The starting design is a helical minibinder of 92 residues, set against the target Protein UXT.

Target sequence: MATPPKRRAVEATGEKVLRYEAFISDVLQRDLRKVLDHRDKVYEQLATYLQLKNVIERLQEANHSELYMQVDLGCNFFVDTVVSDTSRIYVALGYGFFLELTLAEALKFIDRKSSLLTELSNSLTKDSMNIKAHIHMLLEGLRELQGLQNFPEPAHH

Starting binder: SGADAAVRERFREFQALARRLEDKAEEMGSEEALILLLIAMGLLGGKFNMAMNAPPGQKEEMISKFNELADILSAIINDFLEELDEAADANN

This is the structural model for those sequences.
């Protein structure tokens, strides 16, 4: 049996509200959480690189002869262990002179990775803002549909 | 003696992680991973030797600094290994 026009209009509006609510909770909220979780992991990675940068900067402030002694002993120990396993990529370099270049290269490497991670965090923030904007538009649409039949909600979200 | 054994065990764990990075870096041709490995080997190896040879009055401080650096480097190496694994999956 065909329904009265009023009843069909209410049913179509009710189906639209349910579709919007499902899309918000099942898709947009999930996507937002995934983006924010990914950004949190990027922030943790940045914090770890900043910790390493601080360690290296403190070592650069140390006495040069102490720095050379530390690396020569460590590099000899590591080089003997790892080079016997791997090879030519770790060409024997002058330990004292190479360590100073290695610390400078380490800082350049850290700055590069930190810059890339910062760009990623900015992109993830932009993605989160776009998803939040989409959620906001759909919530305003739901309020307009519900405002025809319900009391207004509080102004705060 | 017991403290020395703990430092040696932590260092062996790091060496195993470093070998995993080296193997993956050669497989993927990653220059960044090899640079990281060189930095990590030099820095932690130096701290290991200082911790093993520290005088009794400085032993606990040197071991603490060794463990802190080992944790920092291990975290970065693990992140790099994950990054290389993701790159390998994307290319397949």
């Amino acid at each position: 049996m065909a329904t009265p026009p009023k009843r069909r209009a209410v049913e179509a509006t009710g189906e639209k509200v349910l579709r919007y609510e499902a899309f918000i909770s099942d898709v947009l909220q999930r996507d937002l959480r995934k983006v924010l979780d990914h950004r949190d992991k990027v922030y943790e990675q940045l914090a770890t690189y900043l910790q390493l940068k601080n360690v290296i900067e403190r070592l650069q402030e140390a006495n040069h002869s102490e720095l050379y002694m530390q690396v020569d002993l460590g590099c000899n120990f590591f080089v003997d262990t790892v080079v016997s396993d791997t090879s030519r990529i770790y060409v024997a370099l002058g330990y004292g002179f190479f360590l100073e270049l290695t610390l400078a290269e380490a800082l350049k490497f850290i700055d590069r990775k930190s810059s890339l991670l910062t760009e990623l965090s900015n992109s993830l923030t932009k993605d989160s803002m776009n998803i939040k904007a989409h959620i906001h538009m759909l919530l305003e649409g739901l309020r307009e549909l519900q405002g025809l039949q319900n009391f207004p909600e509080p102004a705060h979200h | 003696s017991g403290a020395d054994a703990a430092v040696r065990e932590r260092f062996r764990e790091f060496q195993a992680l470093a070998r995993r990075l080296e193997d993956k870096a050669e497989e993927m041709g990653s220059e960044e991973a090899l640079i990281l490995l060189l930095i990590a080997m030099g820095l932690l190896g130096g701290k290991f030797n200082m911790a093993m040879n520290a005088p009794p009055g400085q032993k606990e401080e040197m071991i603490s600094k060794f463990n802190e650096l080992a944790d920092i480097l291990s975290a970065i190496i693990n992140d790099f290994l994950e990054e290389l694994d993701e790159a390998a999956d994307a290319n397949n």

The binder rests mainly on its second and third helices. From helix 2, Glu32 and Leu36 lie against target Phe109, while Ile39 and Leu43 meet target Ala106 and Ile56. From helix 3, Ile72, Leu73 and Ile76 gather around target Leu52. These structures, and every change in binding that follows, come from computation rather than measurement.

## Design 1: I72R/F80Y

In binder helix 3, Ile72 touches target Gln51 and Leu52, and Phe80 touches target Phe109. With both mutated, predicted binding is weaker, and the binder cannot be placed reliably. A charge and a hydroxyl may suit these hydrophobic contacts poorly, though either mutation could be responsible.

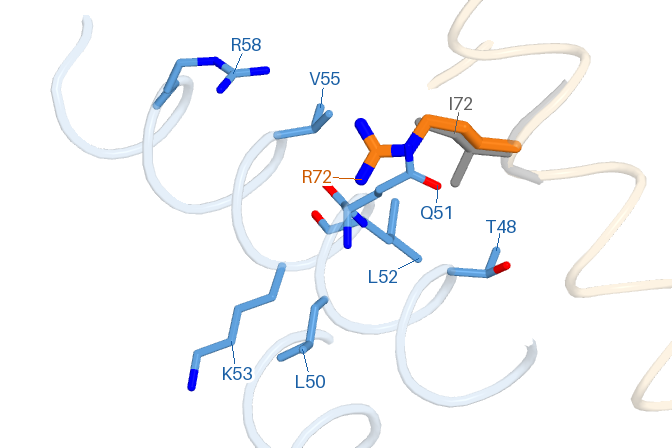
I72R overlaid on the earlier pose near target Gln51 and Leu52, with the old side chain gray, the new one orange and target residues blue. The close-ups each come from a single predicted structure, whose polar contacts are dashed; the description keeps to bonds found in a majority of the models.

## Design 2: G42W

Gly42, in binder helix 2, makes no lasting contact with the target. The tryptophan variant is a poorer predicted binder, with an uncertain pose. The gap above the glycine may be too small for an indole ring.

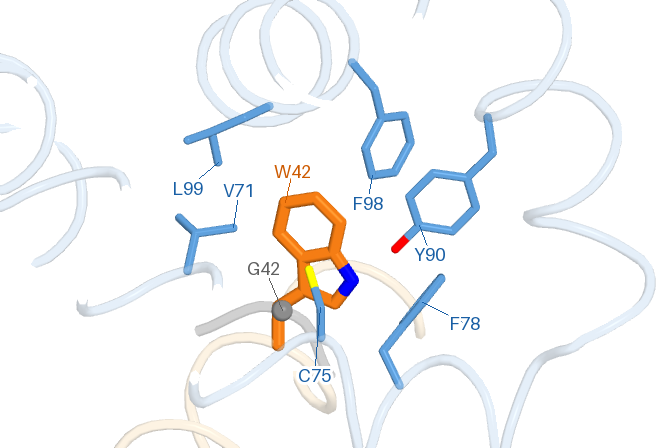
G42W among target Phe78, Tyr90, Phe98 and Leu99.

## Design 3: M41L/N49F

On helix 2, binder Met41 meets target Phe78, and binder Asn49 meets target Leu73. Predicted binding stays about the same, and the mutations are not kept. Leu41 retains target Phe78 and adds Val82, while Phe49 stays against target Leu73. The new side chains seem to do much the same work as the old.

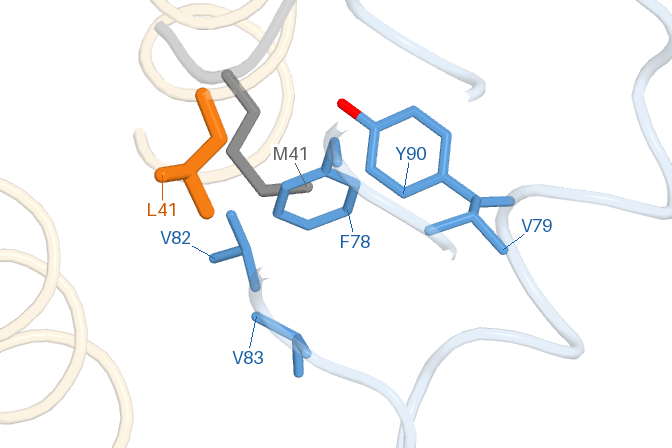
M41L beside target Phe78 and Val82.

## Design 4: F11N/F14Y

In binder helix 1, Phe11 rests on target loop residue Phe77, while Phe14 has no regular partner on the target. The modelled interaction gets weaker, and no dependable pose emerges. Asparagine may forfeit an aromatic contact, or tyrosine may disturb the binder's own packing.

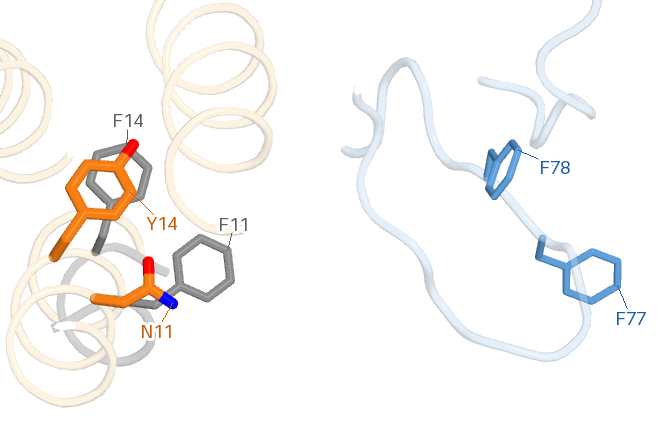
F11N/F14Y with target Phe77 and Phe78.

## Design 5: E32K/L37F

Binder Glu32 lies on target Phe109 and forms a salt bridge with target Arg112; Leu37, also in binder helix 2, has no consistent target contact. Predicted binding weakens, leaving the new contacts unresolved. Repulsion between the lysine and target Arg112 is plausible, but the bulkier Phe37 may also contribute.

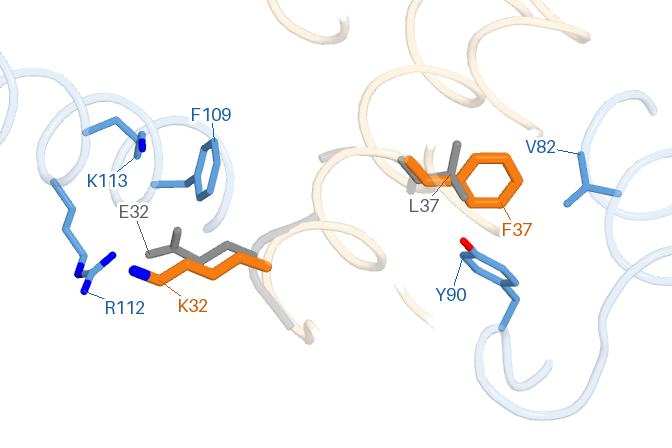
E32K/L37F overlaid on the earlier pose, with target Tyr90, Phe109 and Arg112.

## Design 6: M41E/G46I

In binder helix 2, Met41 contacts target Phe78, and Gly46 grazes target Gln70 and Gly74. The result is a poorer predicted binder with no settled placement. Glutamate may be too polar where leucine seemed acceptable, or branched isoleucine may crowd the space that glycine leaves.

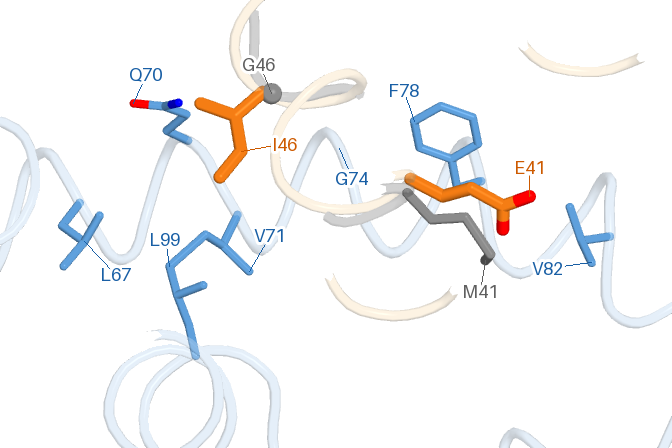
M41E/G46I superimposed on the earlier pose, near target Gln70, Gly74 and Phe78.

## Design 7: E22M/D79L

Binder Glu22, in helix 1, touches target Val82, and binder Asp79, in helix 3, touches target Gln45. Making both hydrophobic weakens predicted binding. The pose is uncertain, so contacts cannot explain the loss.

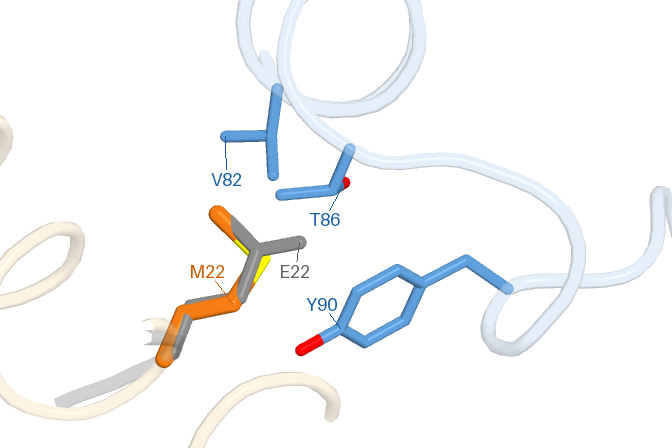
E22M overlaid on the earlier pose, with target Val82, Thr86 and Tyr90.

## Design 8: R19L

Arg19, in binder helix 1, only brushes target Thr81 and Asp85. With leucine here, the modelled interaction gets weaker and lacks a clear geometry. Such light contacts explain little, although the arginine's charge may matter at a distance.

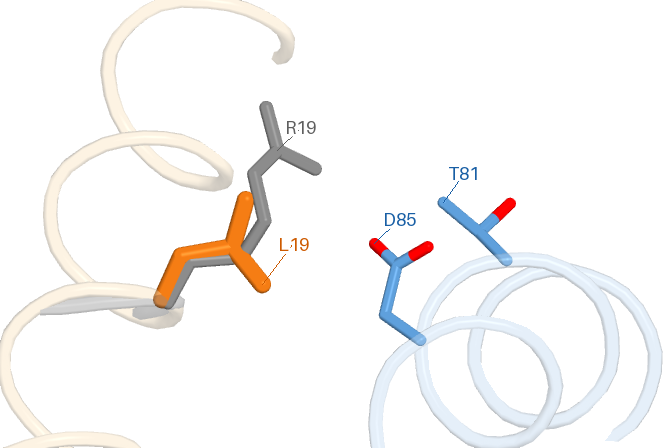
R19L placed on the earlier pose beside target Thr81 and Asp85.

## Design 9: E32Q/L37F

Binder Glu32, the partner of target Phe109 and Arg112, becomes a neutral amide, while binder Leu37, without a steady partner, again becomes phenylalanine. Predicted binding is weaker, with no trustworthy pose. Losing the salt bridge may be enough, but L37F is shared with design 5 and could account for both results.

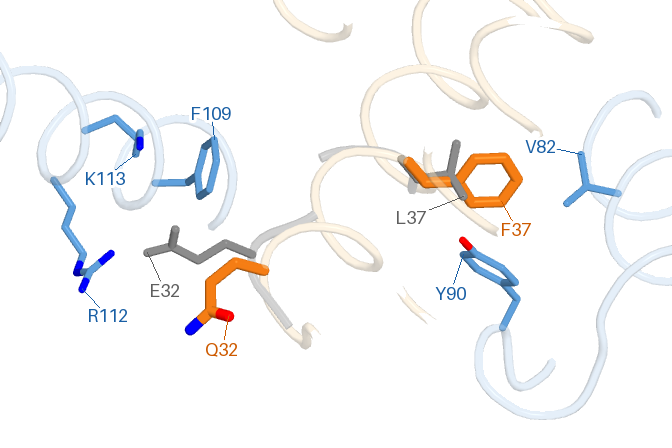
E32Q/L37F overlaid on the earlier pose, with target Tyr90, Phe109 and Arg112.

## Design 10: A75K

Ala75, in binder helix 3, scarcely reaches target Thr48. With lysine, predicted binding is much stronger, and this becomes the best design so far. Lys75 now lies against target Thr48. Its long methylene chain probably spans a gap that alanine cannot, while its charged tip can remain in water. A75K is carried forward.

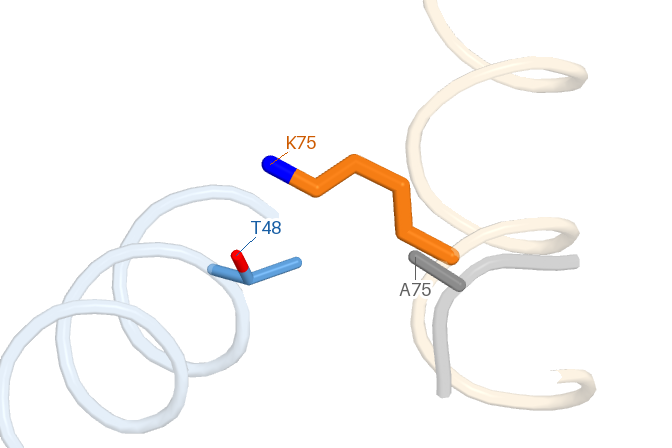
A75K beside target Thr48.

## Design 11: E32V/G45H

In binder helix 2, Glu32 engages target Phe109 and Arg112, and Gly45 skims target Gly74. This variant is a far poorer predicted binder than design 10, and its contacts cannot be assigned. Valine cannot form the salt bridge, and histidine may not fit in place of glycine; either could be costly.

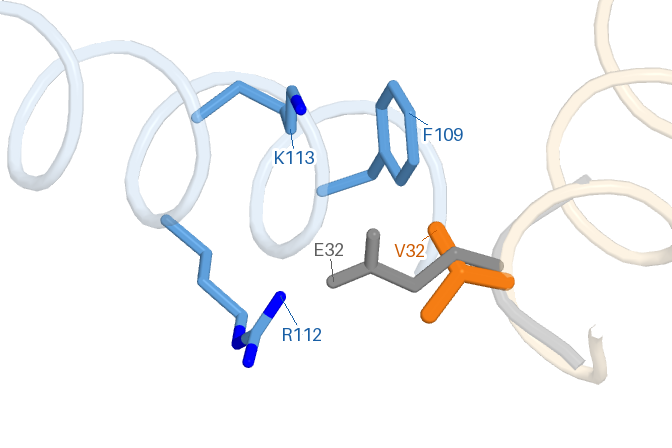
E32V superimposed on the earlier pose, near target Phe109, Arg112 and Lys113.

## Design 12: L36F

Binder Leu36 sits against target Phe109. When it becomes phenylalanine, the modelled interaction gets much weaker and the pose is ill defined. Two aromatic rings can pack well, but here the larger, more rigid side chain probably lacks room.

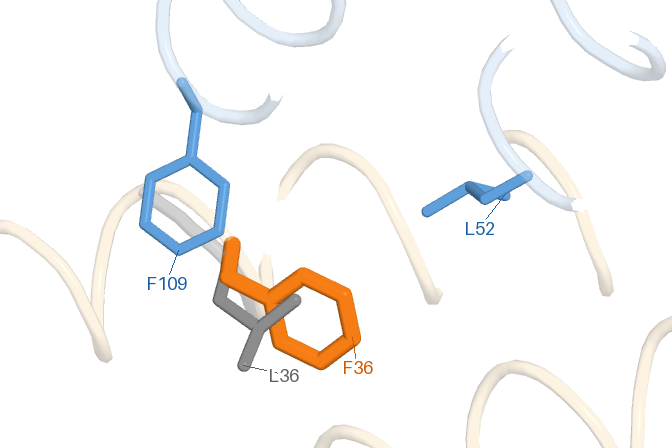
L36F overlaid on the earlier pose, with target Leu52 and Phe109.

## Design 13: R19Q

In the best design so far, binder Arg19 makes only glancing contact with target Thr81. Glutamine gives much weaker predicted binding and no reliable placement. Both a hydrophobic and a neutral polar replacement have now fared worse, suggesting that arginine's charge or length matters in a way the contacts do not reveal.

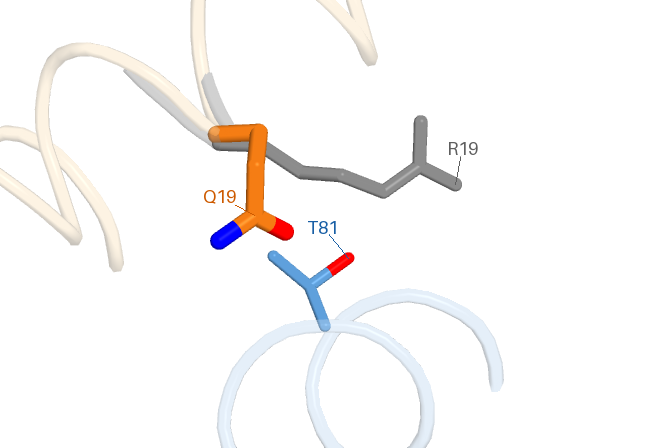
R19Q beside target Thr81.

## Design 14: E32M/E82R

Binder Glu32 touches target Phe109 and pairs with Arg112, while binder Glu82, in helix 3, forms a salt bridge with target Lys41. Predicted binding is far weaker, and the arrangement is uncertain. Removing both acids is a likely cause, perhaps compounded by repulsion between the new arginine and target Lys41.

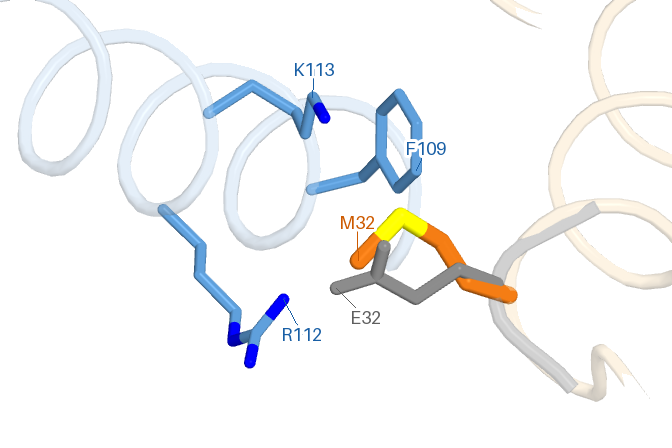
E32M placed on the earlier pose, near target Phe109, Arg112 and Lys113.

## Design 15: I35E/L38R

In binder helix 2, Ile35 just reaches target Phe109, and Leu38 rests on target Phe78 and Tyr90. The modelled interaction gets stronger, so both mutations join A75K in the best design so far.

The binder shifts, and its Glu35 lies on target Phe109 and takes over the salt bridge to target Arg112 from binder Glu32. The new Arg38 only brushes target Val83. Glutamate plausibly suits this site because its methylenes can meet the ring while its carboxylate meets the arginine, although neither mutation is tested alone.

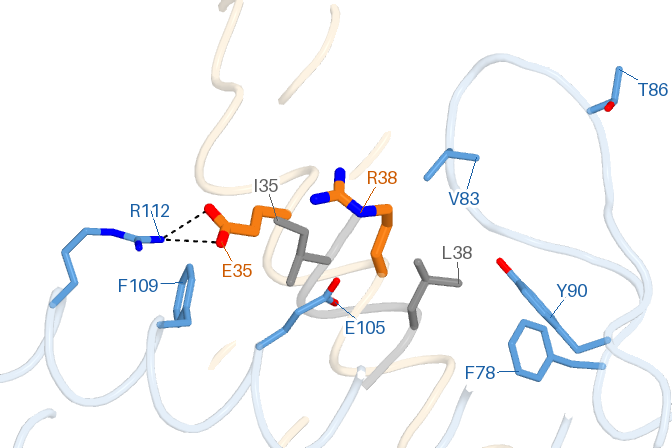
I35E/L38R with target Phe78, Val83, Tyr90, Phe109 and Arg112.

## Design 16: K75F

Binder Lys75 lies against target Thr48. Phenylalanine makes a much poorer predicted binder, with no convincing pose. Since lysine outperforms both alanine and phenylalanine, this position seems to reward flexible reach or positive charge more than bulk.

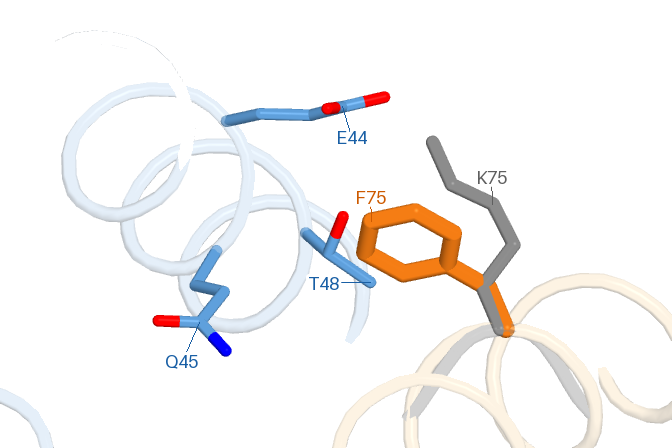
K75F overlaid on the earlier pose, with target Glu44, Gln45 and Thr48.

## Design 17: K47A/K65I

Binder Lys47, in helix 2, touches target Leu59, while binder Lys65, in helix 3, has no stable target contact. Predicted binding is stronger than for design 15, and both mutations are kept.

Ala47 still meets target Leu59, and Ile65 settles against target Arg58 and Leu59. Together they probably give the leucine more hydrophobic surroundings and remove positive charge near the arginine. The pose shifts again: binder Leu43 gains target Leu103 and Ala106, and binder Asn49 gains target Tyr95. In exchange, binder Met41 and Asp79 leave target Phe78 and Gln45, and binder Glu83 loses its salt bridge with target Lys113.

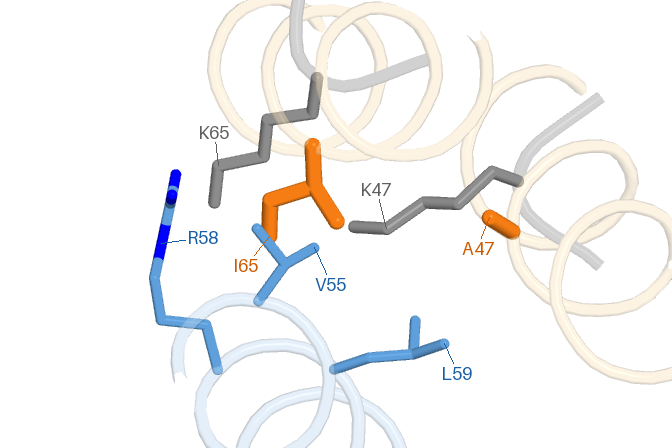
K47A/K65I beside target Val55, Arg58 and Leu59.

## What the target wants from a binder

The best design overall is design 17, which carries I35E/L38R/K47A/K65I/A75K. It is a far better predicted binder than the start, and its interface is modelled with confidence.

Final binder: SGADAAVRERFREFQALARRLEDKAEEMGSEEALELLRIAMGLLGGAFNMAMNAPPGQKEEMISIFNELADILSKIINDFLEELDEAADANN

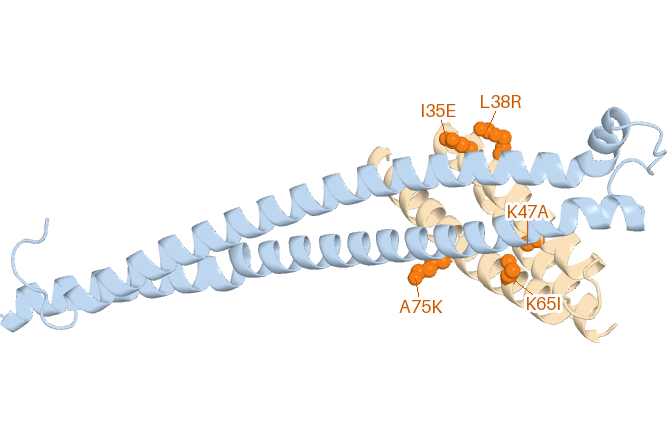
The final complex, with the target pale blue, the binder pale orange and side chains that differ from the start as orange spheres.

The predictions favor a largely aliphatic center. Binder Leu36 and Ile39 cover target Phe109, and binder Leu43 reaches target Ile56, Leu103 and Ala106. Binder Ala47, Met50 and Ile65 surround target Leu59, while binder Leu69, Ile72, Leu73 and Ile76 follow the target helix from Val55 to Thr48.

Around this center, they favor acids facing the target's basic residues: binder Glu32, Glu35, Glu68 and Glu82 pair with target Lys113, Arg112, Arg58 and Lys41, respectively. They also favor lysine at binder position 75, against target Thr48, and keeping binder Arg19.

Single mutations argue against phenylalanine at binder positions 36 and 75 and tryptophan at 42. Paired mutations suggest, less directly, that predicted binding suffers from removing the acids at 32 and 82, enlarging the glycines at 45 and 46, or putting charge at 41 and 72.